# Shaping a nanobody against CbpM

The surface we are looking at is mostly helical, with a few loops alongside. It offers a nonpolar patch of alanines and leucines, an acidic stretch of helix and a scattering of arginines. It belongs to our target, the chaperone modulatory protein CbpM from Rhodospirillales.

Here is the target: MDRNDMDQHGARWRTEEVLATCRRVSSAQLTVWVERHWLRPRHEGTGFVFSAADMARLELICDLREDLALDDEAMPVVLSLLDTVYGLRRRLRVLAEAIGDLPPEARYLLQDELRKREEKEE

And here is the starting nanobody: QWQLVESGGGLVQAGGSLRLSCTASGFTISTYAMGWYRQTAGNEREWVAFITINGRTSYADSVKGRFTISRDNAKNTVYLQMNSLKPEDTAVYYCAAFDRFDYGIEHWGQGTPVTVSS

Modelled complex:
Amino acid sequence: MDRNDMDQHGARWRTEEVLATCRRVSSAQLTVWVERHWLRPRHEGTGFVFSAADMARLELICDLREDLALDDEAMPVVLSLLDTVYGLRRRLRVLAEAIGDLPPEARYLLQDELRKREEKEE
Amino acid sequence: QWQLVESGGGLVQAGGSLRLSCTASGFTISTYAMGWYRQTAGNEREWVAFITINGRTSYADSVKGRFTISRDNAKNTVYLQMNSLKPEDTAVYYCAAFDRFDYGIEHWGQGTPVTVSS
């Protein structure tokens, strides 16, 4: 047994613990949602290990189904859009931080070039 | 910078109560699911309680009926009311925040020790 899993930050939940915690999902639903990549737990041995982030995602999926009546066709579209939007926002935040770390003259040149390119996009 | 700070831990006799607080700085908890976890020496961190953005709660079986999680978004704080404490509740208690929309983003506190004497 690799003890790395015992030392990881945060709770690690097996499938049965997930089902006991979130009563709004069945074992069959959870299996399908993992197969569709709506949840991306780690595969460990013969089963899955869910992180706390996976639990937050699971709660979101359940809320979307109940509050917005999203069906199985709409759910992957909404989740994909969310992942794309927040992925882009993270990349832009990282880029902005890197630009802020540049020497002033390099930063001014880059900012000027970006302004020119934004003007061409109209 | 982001930070979660737990407080309210300490020594208490079995049957007693404690209220833990966890206050965030550098971000607002309004778009985060919040949780409490605990860890004893040599063991994995164990989930205790979870509260969604909309206030839905869930609890580990070992604490149901005894512990209550709540959130106050205006104070940027989450609470764990622990009643009818048992020696087996002795642990370091950690607060965590999980981004509802940005899958995989987590914030963790440093932990506050709780000791329940028999």

Every structure and binding effect I describe is predicted by computation, not measured. Residues are numbered sequentially along each chain, without an antibody numbering scheme.

The nanobody meets CbpM through its CDR2 and CDR3 loops and part of its framework. Each candidate is built on the best design so far, which I call the parent, and is compared with it. All changes are in the binder.

## 1. Asp102Ile

For the Asp102Ile candidate, predicted affinity falls far below the parent's. This CDR3 aspartate rests against the target's Tyr86 and forms a salt bridge with its Arg90. Isoleucine has no charge to offer that arginine, which may be why the candidate finds no reliable binding position.

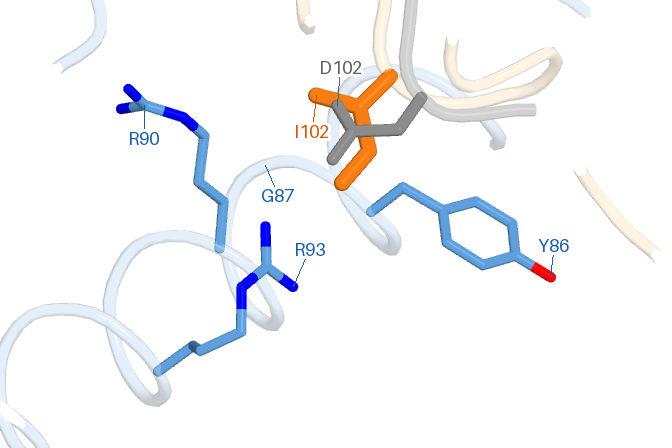
Asp102Ile, with the old side chain in gray, the new one in orange and target residues, including Tyr86 and Arg90, in blue. Throughout, dashed lines are the polar contacts of just the one model drawn; the description keeps to bonds found in a majority of the models.

## 2. Tyr103Phe

I'd call Tyr103Phe a heavy loser for predicted binding. The parent's CDR3 tyrosine lies against target residues Arg40, Ala53, Asp54 and Arg57, and hydrogen-bonds to Asp54 and the backbone of Arg40. Phenylalanine lacks only the hydroxyl, yet no convincing complex emerges. I infer that those hydrogen bonds fix the ring in place.

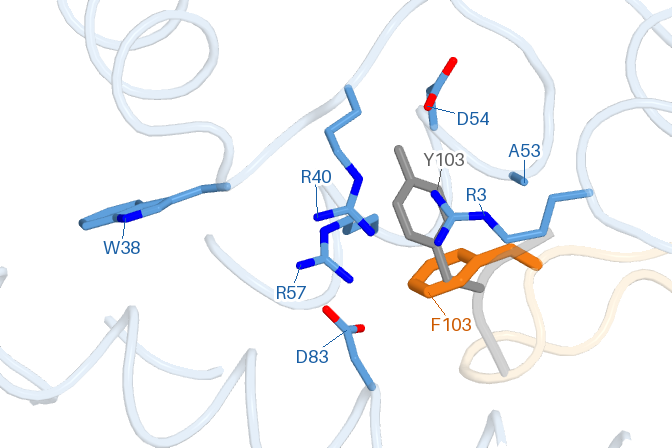
Tyr103Phe among target residues Arg40, Ala53, Asp54 and Arg57.

## 3. Ile53Val

Grafting Ile53Val onto the parent improves its modelled grip. This CDR2 side chain becomes one carbon smaller while staying branched and nonpolar. Neither version makes a lasting contact with CbpM, so the contacts don't explain the gain. We carry Val53 forward in the new parent.

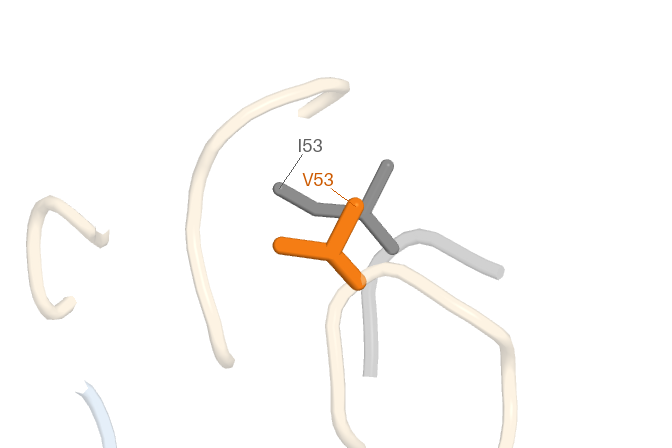
Ile53Val, with no target residue near enough to be drawn.

## 4. Asn54Val, Gly104Tyr and Ile105Leu

With Asn54Val, Gly104Tyr and Ile105Leu, computed affinity falls. In CDR2, valine gives up the asparagine's hydrogen bond to target Asp63. In CDR3, the new tyrosine leans on target Arg3, but the leucine loses isoleucine's contact with Arg90, and binder Tyr103 slips away from target Leu39. The losses seem to outweigh the added packing, though I can't single out one change.

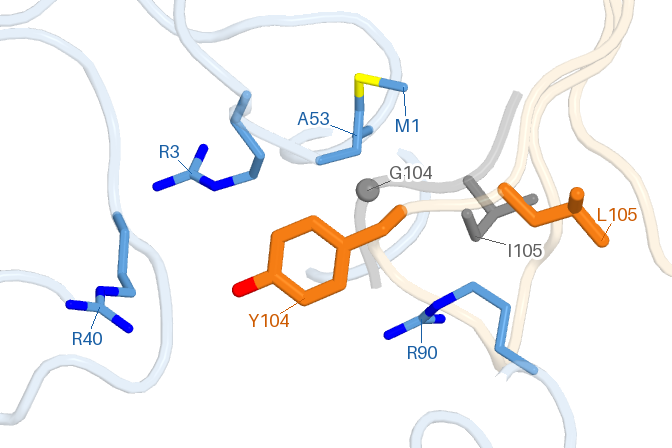
Gly104Tyr and Ile105Leu near target Arg3, Ala53 and Arg90.

## 5. Arg100Lys, Tyr103Phe and Glu106Asp

I'd rate Arg100Lys, Tyr103Phe and Glu106Asp a large predicted loss. In the parent's CDR3, Arg100 touches target Leu60 and pairs with Asp63, while Glu106 rests on target Met6. Both replacements keep their charge, yet the binder can no longer be placed with confidence. Removing the Tyr103 hydroxyl could account for that by itself.

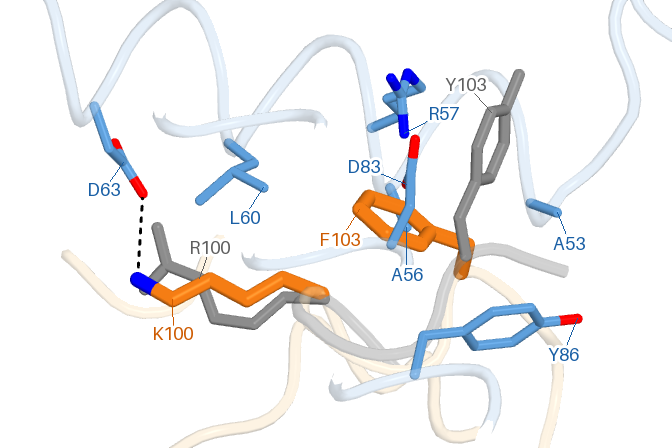
Tyr103Phe and Arg100Lys with target Arg57, Leu60 and Asp63.

## 6. Phe101Val and Tyr103Phe

Putting Phe101Val and Tyr103Phe into the parent greatly loosens its predicted grip. Binder Phe101 sits against a hydrophobic cluster on the target, made of Leu60, Leu82 and Tyr86. Valine is probably too short to span it. But no dependable complex forms, and with Tyr103Phe present we can't separate out the valine's cost.

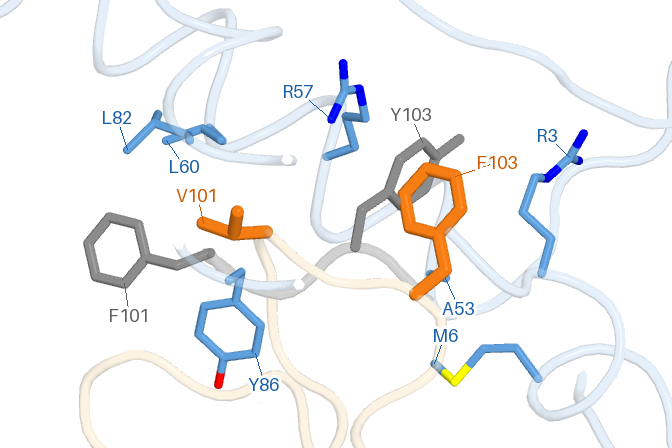
Tyr103Phe and Phe101Val with target Arg57, Leu60, Leu82 and Tyr86.

## 7. Asp102Arg

For Asp102Arg, expected affinity drops steeply. The aspartate that pairs with target Arg90 becomes a longer, positive side chain, and the binding position turns uncertain. Repulsion is plausible, but neutral isoleucine also fares badly here, so the simpler inference is that the aspartate itself is missed.

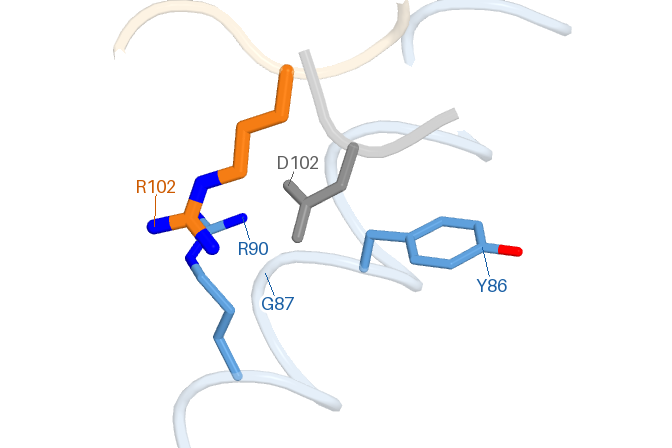
Asp102Arg laid onto the parent's pose, beside target Tyr86, Gly87 and Arg90.

## 8. Asp99Val

I'd call Asp99Val a major loser for modelled binding. This CDR3 aspartate only grazes target Ala56, yet with valine there is no trustworthy fit. Direct contacts don't explain so large an effect. Perhaps the aspartate helps shape the loop that presents its neighbours to CbpM.

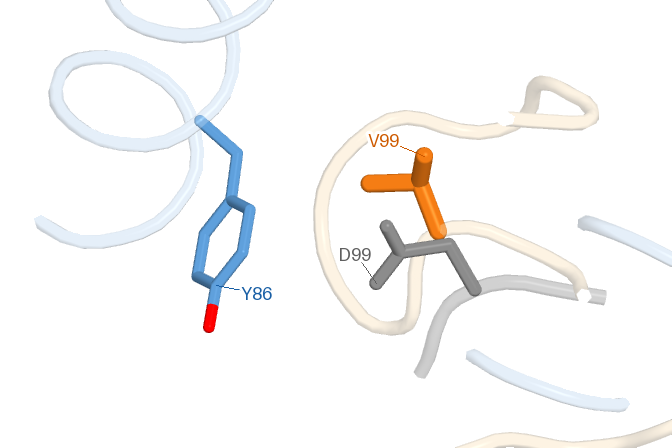
Asp99Val with target Tyr86.

## 9. Asp99Arg, Tyr103Phe and Ile105Leu

Grafting on Asp99Arg, Tyr103Phe and Ile105Leu weakens the computed grip severely. Together they reverse a charge in CDR3, remove the tyrosine's hydrogen-bonding group and reshape the side chain lying on target Arg90. No credible arrangement remains to inspect, and Tyr103Phe again offers a sufficient explanation.

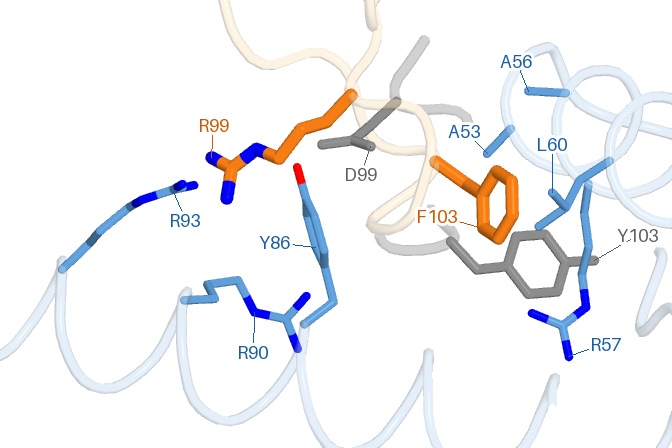
Tyr103Phe and Asp99Arg near target Ala53, Ala56, Arg57 and Tyr86.

## 10. Asn54Arg, Arg56Tyr and Ile105Asp

For the candidate with Asn54Arg, Arg56Tyr and Ile105Asp, predicted affinity rises. In effect, CDR2 moves its arginine. The old Arg56 pairs with target Asp63, whereas Arg54 reaches both Asp63 and Asp67, and the backbones of binder residues 53 and 54 hydrogen-bond to target Glu59. Tyr56 only brushes that glutamate, and Asp105 gives up the packing on target Arg90.

A better match to the acidic helix is my reading, although no change is tested alone. All three pass into the new parent.

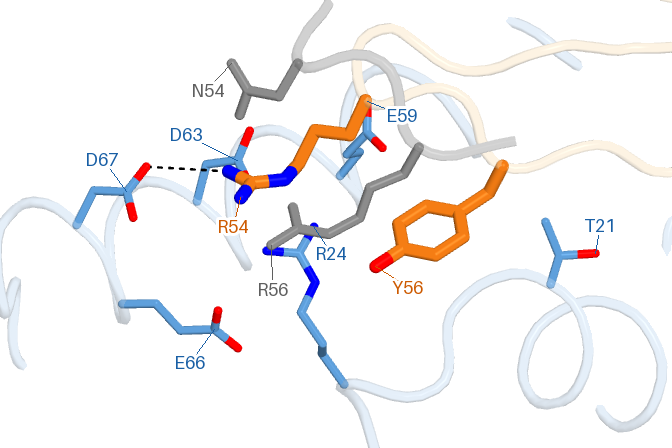
Asn54Arg and Arg56Tyr with target Arg24, Glu59, Asp63 and Asp67.

## 11. Arg54Leu and Asp99Gly

I'd count Arg54Leu with Asp99Gly as a big loser for predicted binding. Leucine keeps the backbone hydrogen bond to target Glu59 but forfeits the salt bridges to Asp63 and Asp67. Glycine still skims target Ala56 and may make CDR3 too flexible. Binder Trp2 and Arg100 gain packing on target Arg93 and Ala56, respectively, apparently without making up the difference.

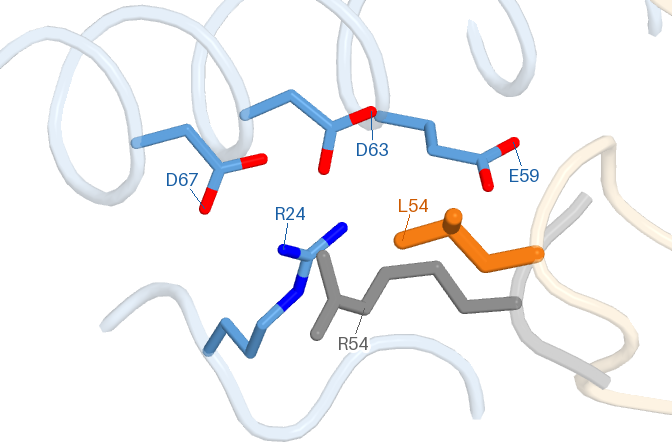
Arg54Leu beside target Glu59, Asp63 and Asp67.

## 12. Ser58Phe, Asp99Tyr and Tyr103Ile

Adding Ser58Phe, Asp99Tyr and Tyr103Ile loosens the modelled grip dramatically. Large rings replace two lightly engaged residues, including the CDR2 serine next to target Trp13 and Thr21. Meanwhile, isoleucine cannot reproduce the tyrosine's hydrogen bonds to target Arg40 and Asp54. The binder has no clear placement, and any of the three could contribute.

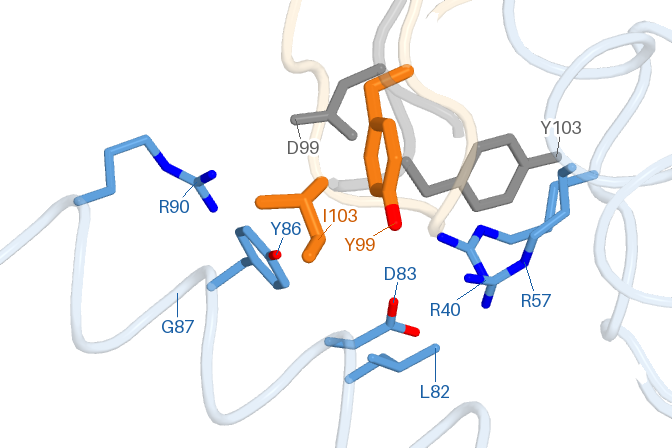
Tyr103Ile and Asp99Tyr laid onto the parent's pose, near target Arg40, Arg57 and Tyr86.

## 13. Phe98Met, Asp102Trp and Tyr103Gln

With Phe98Met, Asp102Trp and Tyr103Gln, computed affinity falls sharply. The binder shifts on CbpM. Its new tryptophan takes over target Leu39, Arg40 and Arg57, the tyrosine's former partners, while the glutamine's backbone bonds to target Arg90. Methionine keeps contact with target Ala52 and extends toward Met6.

Elsewhere, binder Trp47, Phe50 and Arg54 lose their packing on target Trp13, Met55 and Asp63, respectively. The new contacts seem a poor trade for the original fit.

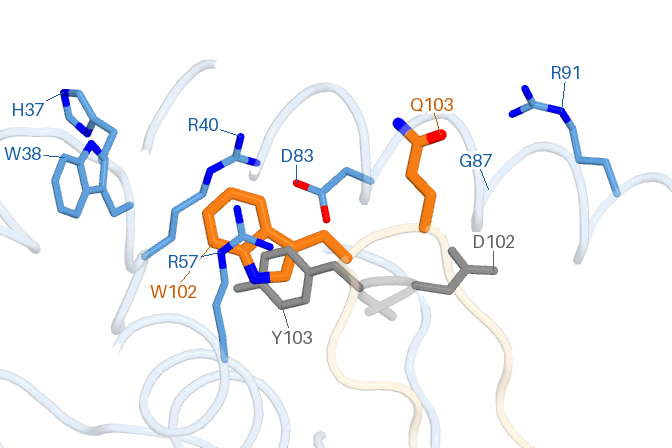
Tyr103Gln and Asp102Trp, with the parent laid onto the new pose, near target Trp38, Arg40, Arg57 and Asp83.

## 14. Tyr56Val and Ser58Asp

I'd call Tyr56Val with Ser58Asp a winner for predicted binding. Where serine hardly reaches target Trp13 and Thr21, aspartate hydrogen-bonds to both, a natural match between a carboxylate and two donors. Val56 stays at the fringe, and binder Arg100 gains a salt bridge to target Glu59. These polar contacts may explain the gain, but the credit belongs to the pair, and both join the parent.

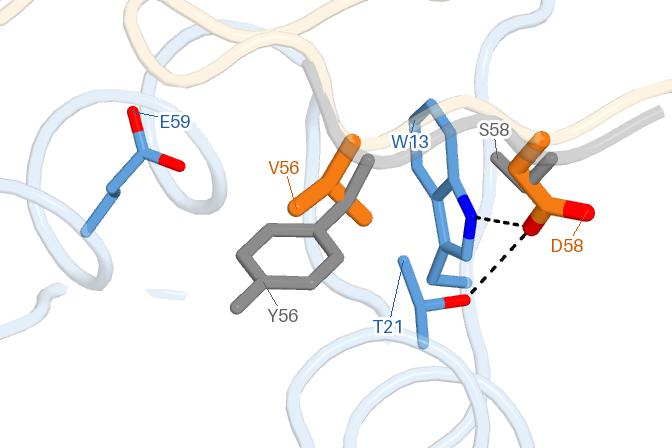
Ser58Asp and Tyr56Val with target Trp13, Thr21 and Glu59.

## 15. Val53Lys

Grafting Val53Lys onto this parent costs it much of its expected grip. Valine uses its backbone to hydrogen-bond to target Glu59. You might expect lysine to suit such acidic surroundings, but no well-defined complex results. The contacts leave this unexplained, though the loop may need a compact side chain here.

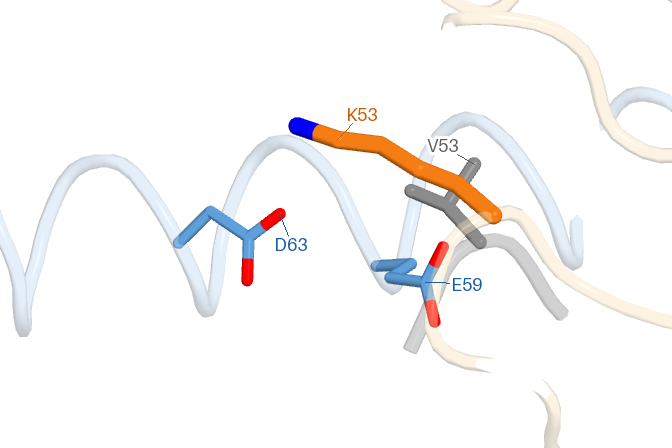
Val53Lys near target Glu59 and Asp63.

## 16. Arg54Asn

For Arg54Asn, predicted affinity stays about level. The salt bridges to target Asp63 and Asp67 go, but asparagine hydrogen-bonds to Glu59 and Asp63, and the backbone bond survives. It also removes a positive charge from beside target Arg24. These effects may cancel, which cautions us against crediting arginine alone for candidate 10. The parent keeps Arg54.

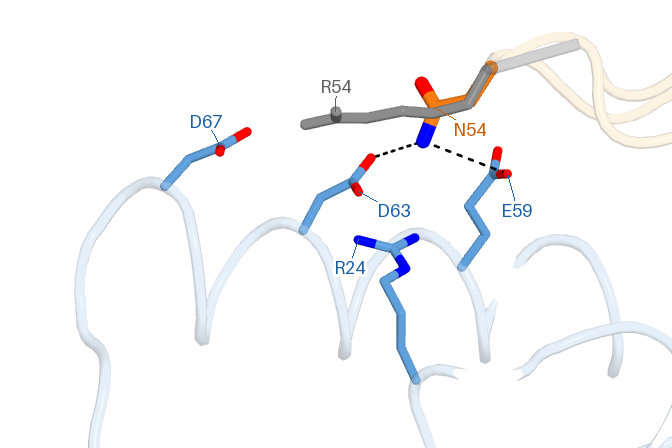
Arg54Asn with target Arg24, Glu59, Asp63 and Asp67.

## 17. Asp99Val, Asp102Ile and Asp105Tyr

I'd judge Asp99Val, Asp102Ile and Asp105Tyr a severe loss for computed binding. In this parent, Asp99 and Asp102 lie by target Tyr86, and it is now Asp105 that pairs with target Arg90. Without these acids, the binder has no reliable seat. The first two changes are each damaging alone in earlier parents, so we learn little about the third.

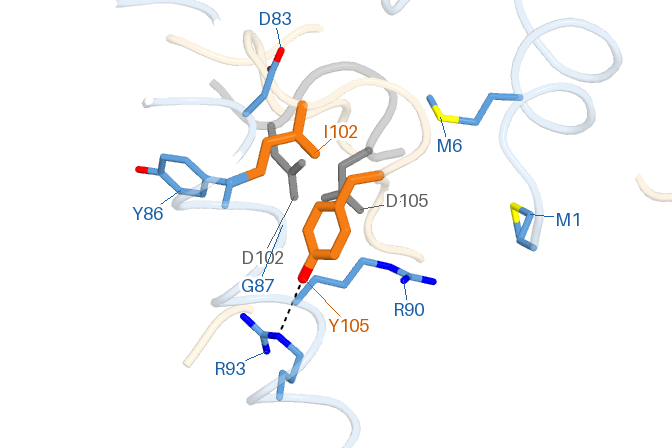
Asp102Ile and Asp105Tyr near target Tyr86, Arg90 and Arg93.

## 18. Arg54Tyr, Phe101Ala and Tyr103Asn

Introducing Arg54Tyr, Phe101Ala and Tyr103Asn leaves the predicted grip far looser. CDR2 loses a charge facing the acidic helix, and CDR3 loses both the ring on target Leu60, Leu82 and Tyr86 and the ring by Arg40 and Arg57. With no convincing complex to examine, I can only suspect that the missing aromatic packing matters most.

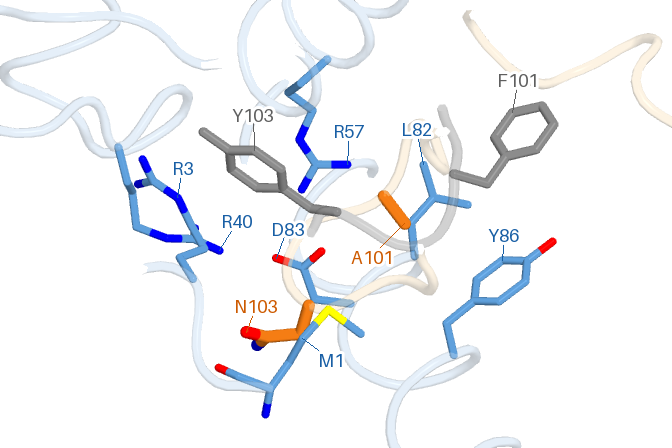
Tyr103Asn and Phe101Ala laid onto the parent's pose, near target Arg40, Arg57, Leu82 and Tyr86.

## 19. Arg54Gly, Asp58Ser and Asp105Asn

With Arg54Gly, Asp58Ser and Asp105Asn, modelled affinity is roughly unchanged. Glycine preserves the backbone bond to target Glu59. Gone are these positions' salt bridges to target Asp63, Asp67 and Arg90, their hydrogen bonds to Trp13 and Thr21, and binder Arg100's pairing with Glu59. The contacts don't explain this tolerance; perhaps water serves these polar groups nearly as well. The parent stays.

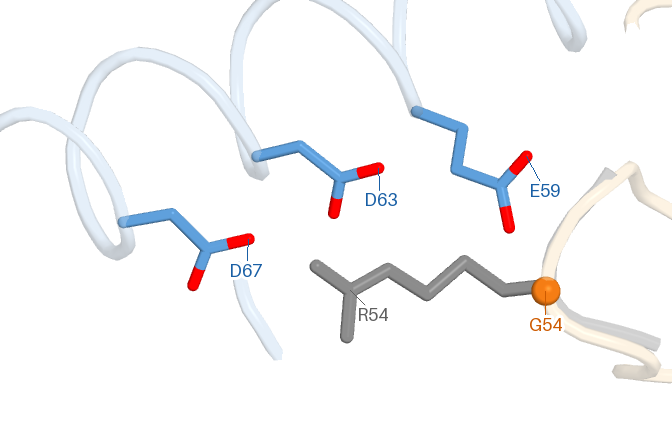
Arg54Gly beside target Glu59, Asp63 and Asp67.

## What CbpM wants from a binder

The best design overall is candidate 14, predicted to bind far better than the start. Relative to that start, it carries Ile53Val, Asn54Arg, Arg56Val, Ser58Asp and Ile105Asp.

Here is its sequence: QWQLVESGGGLVQAGGSLRLSCTASGFTISTYAMGWYRQTAGNEREWVAFITVRGVTDYADSVKGRFTISRDNAKNTVYLQMNSLKPEDTAVYYCAAFDRFDYGDEHWGQGTPVTVSS

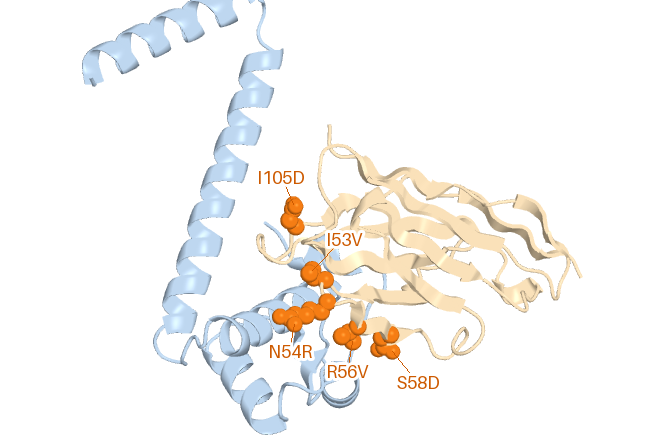
The whole final complex, with the target in pale blue, the binder in pale orange and the side chains that differ from the start as orange spheres.

The predictions favor preserving the heart of CDR3. They want tyrosine at 103, with its hydroxyl available to target Arg40 and Asp54, and aspartate at both 99 and 102, near target Tyr86. Phe101 on the hydrophobic cluster and Arg100 by the acidic helix also look worth keeping, though neither is tested alone. Alongside them, binder Trp47 and Phe50 supply aromatic packing on target Trp13.

In CDR2, the predictions favor a compact valine at 53, backbone hydrogen bonds to target Glu59, and the combination of Val56 and Asp58. There is more freedom here: position 54 does about as well with asparagine as with arginine, and the charges at 54, 58 and CDR3's 105 can go together at little predicted cost.

What the predictions tell us to avoid is lysine at 53, valine at 99, a hydrophobic or positive replacement at 102, and even so small a loss as the hydroxyl of Tyr103.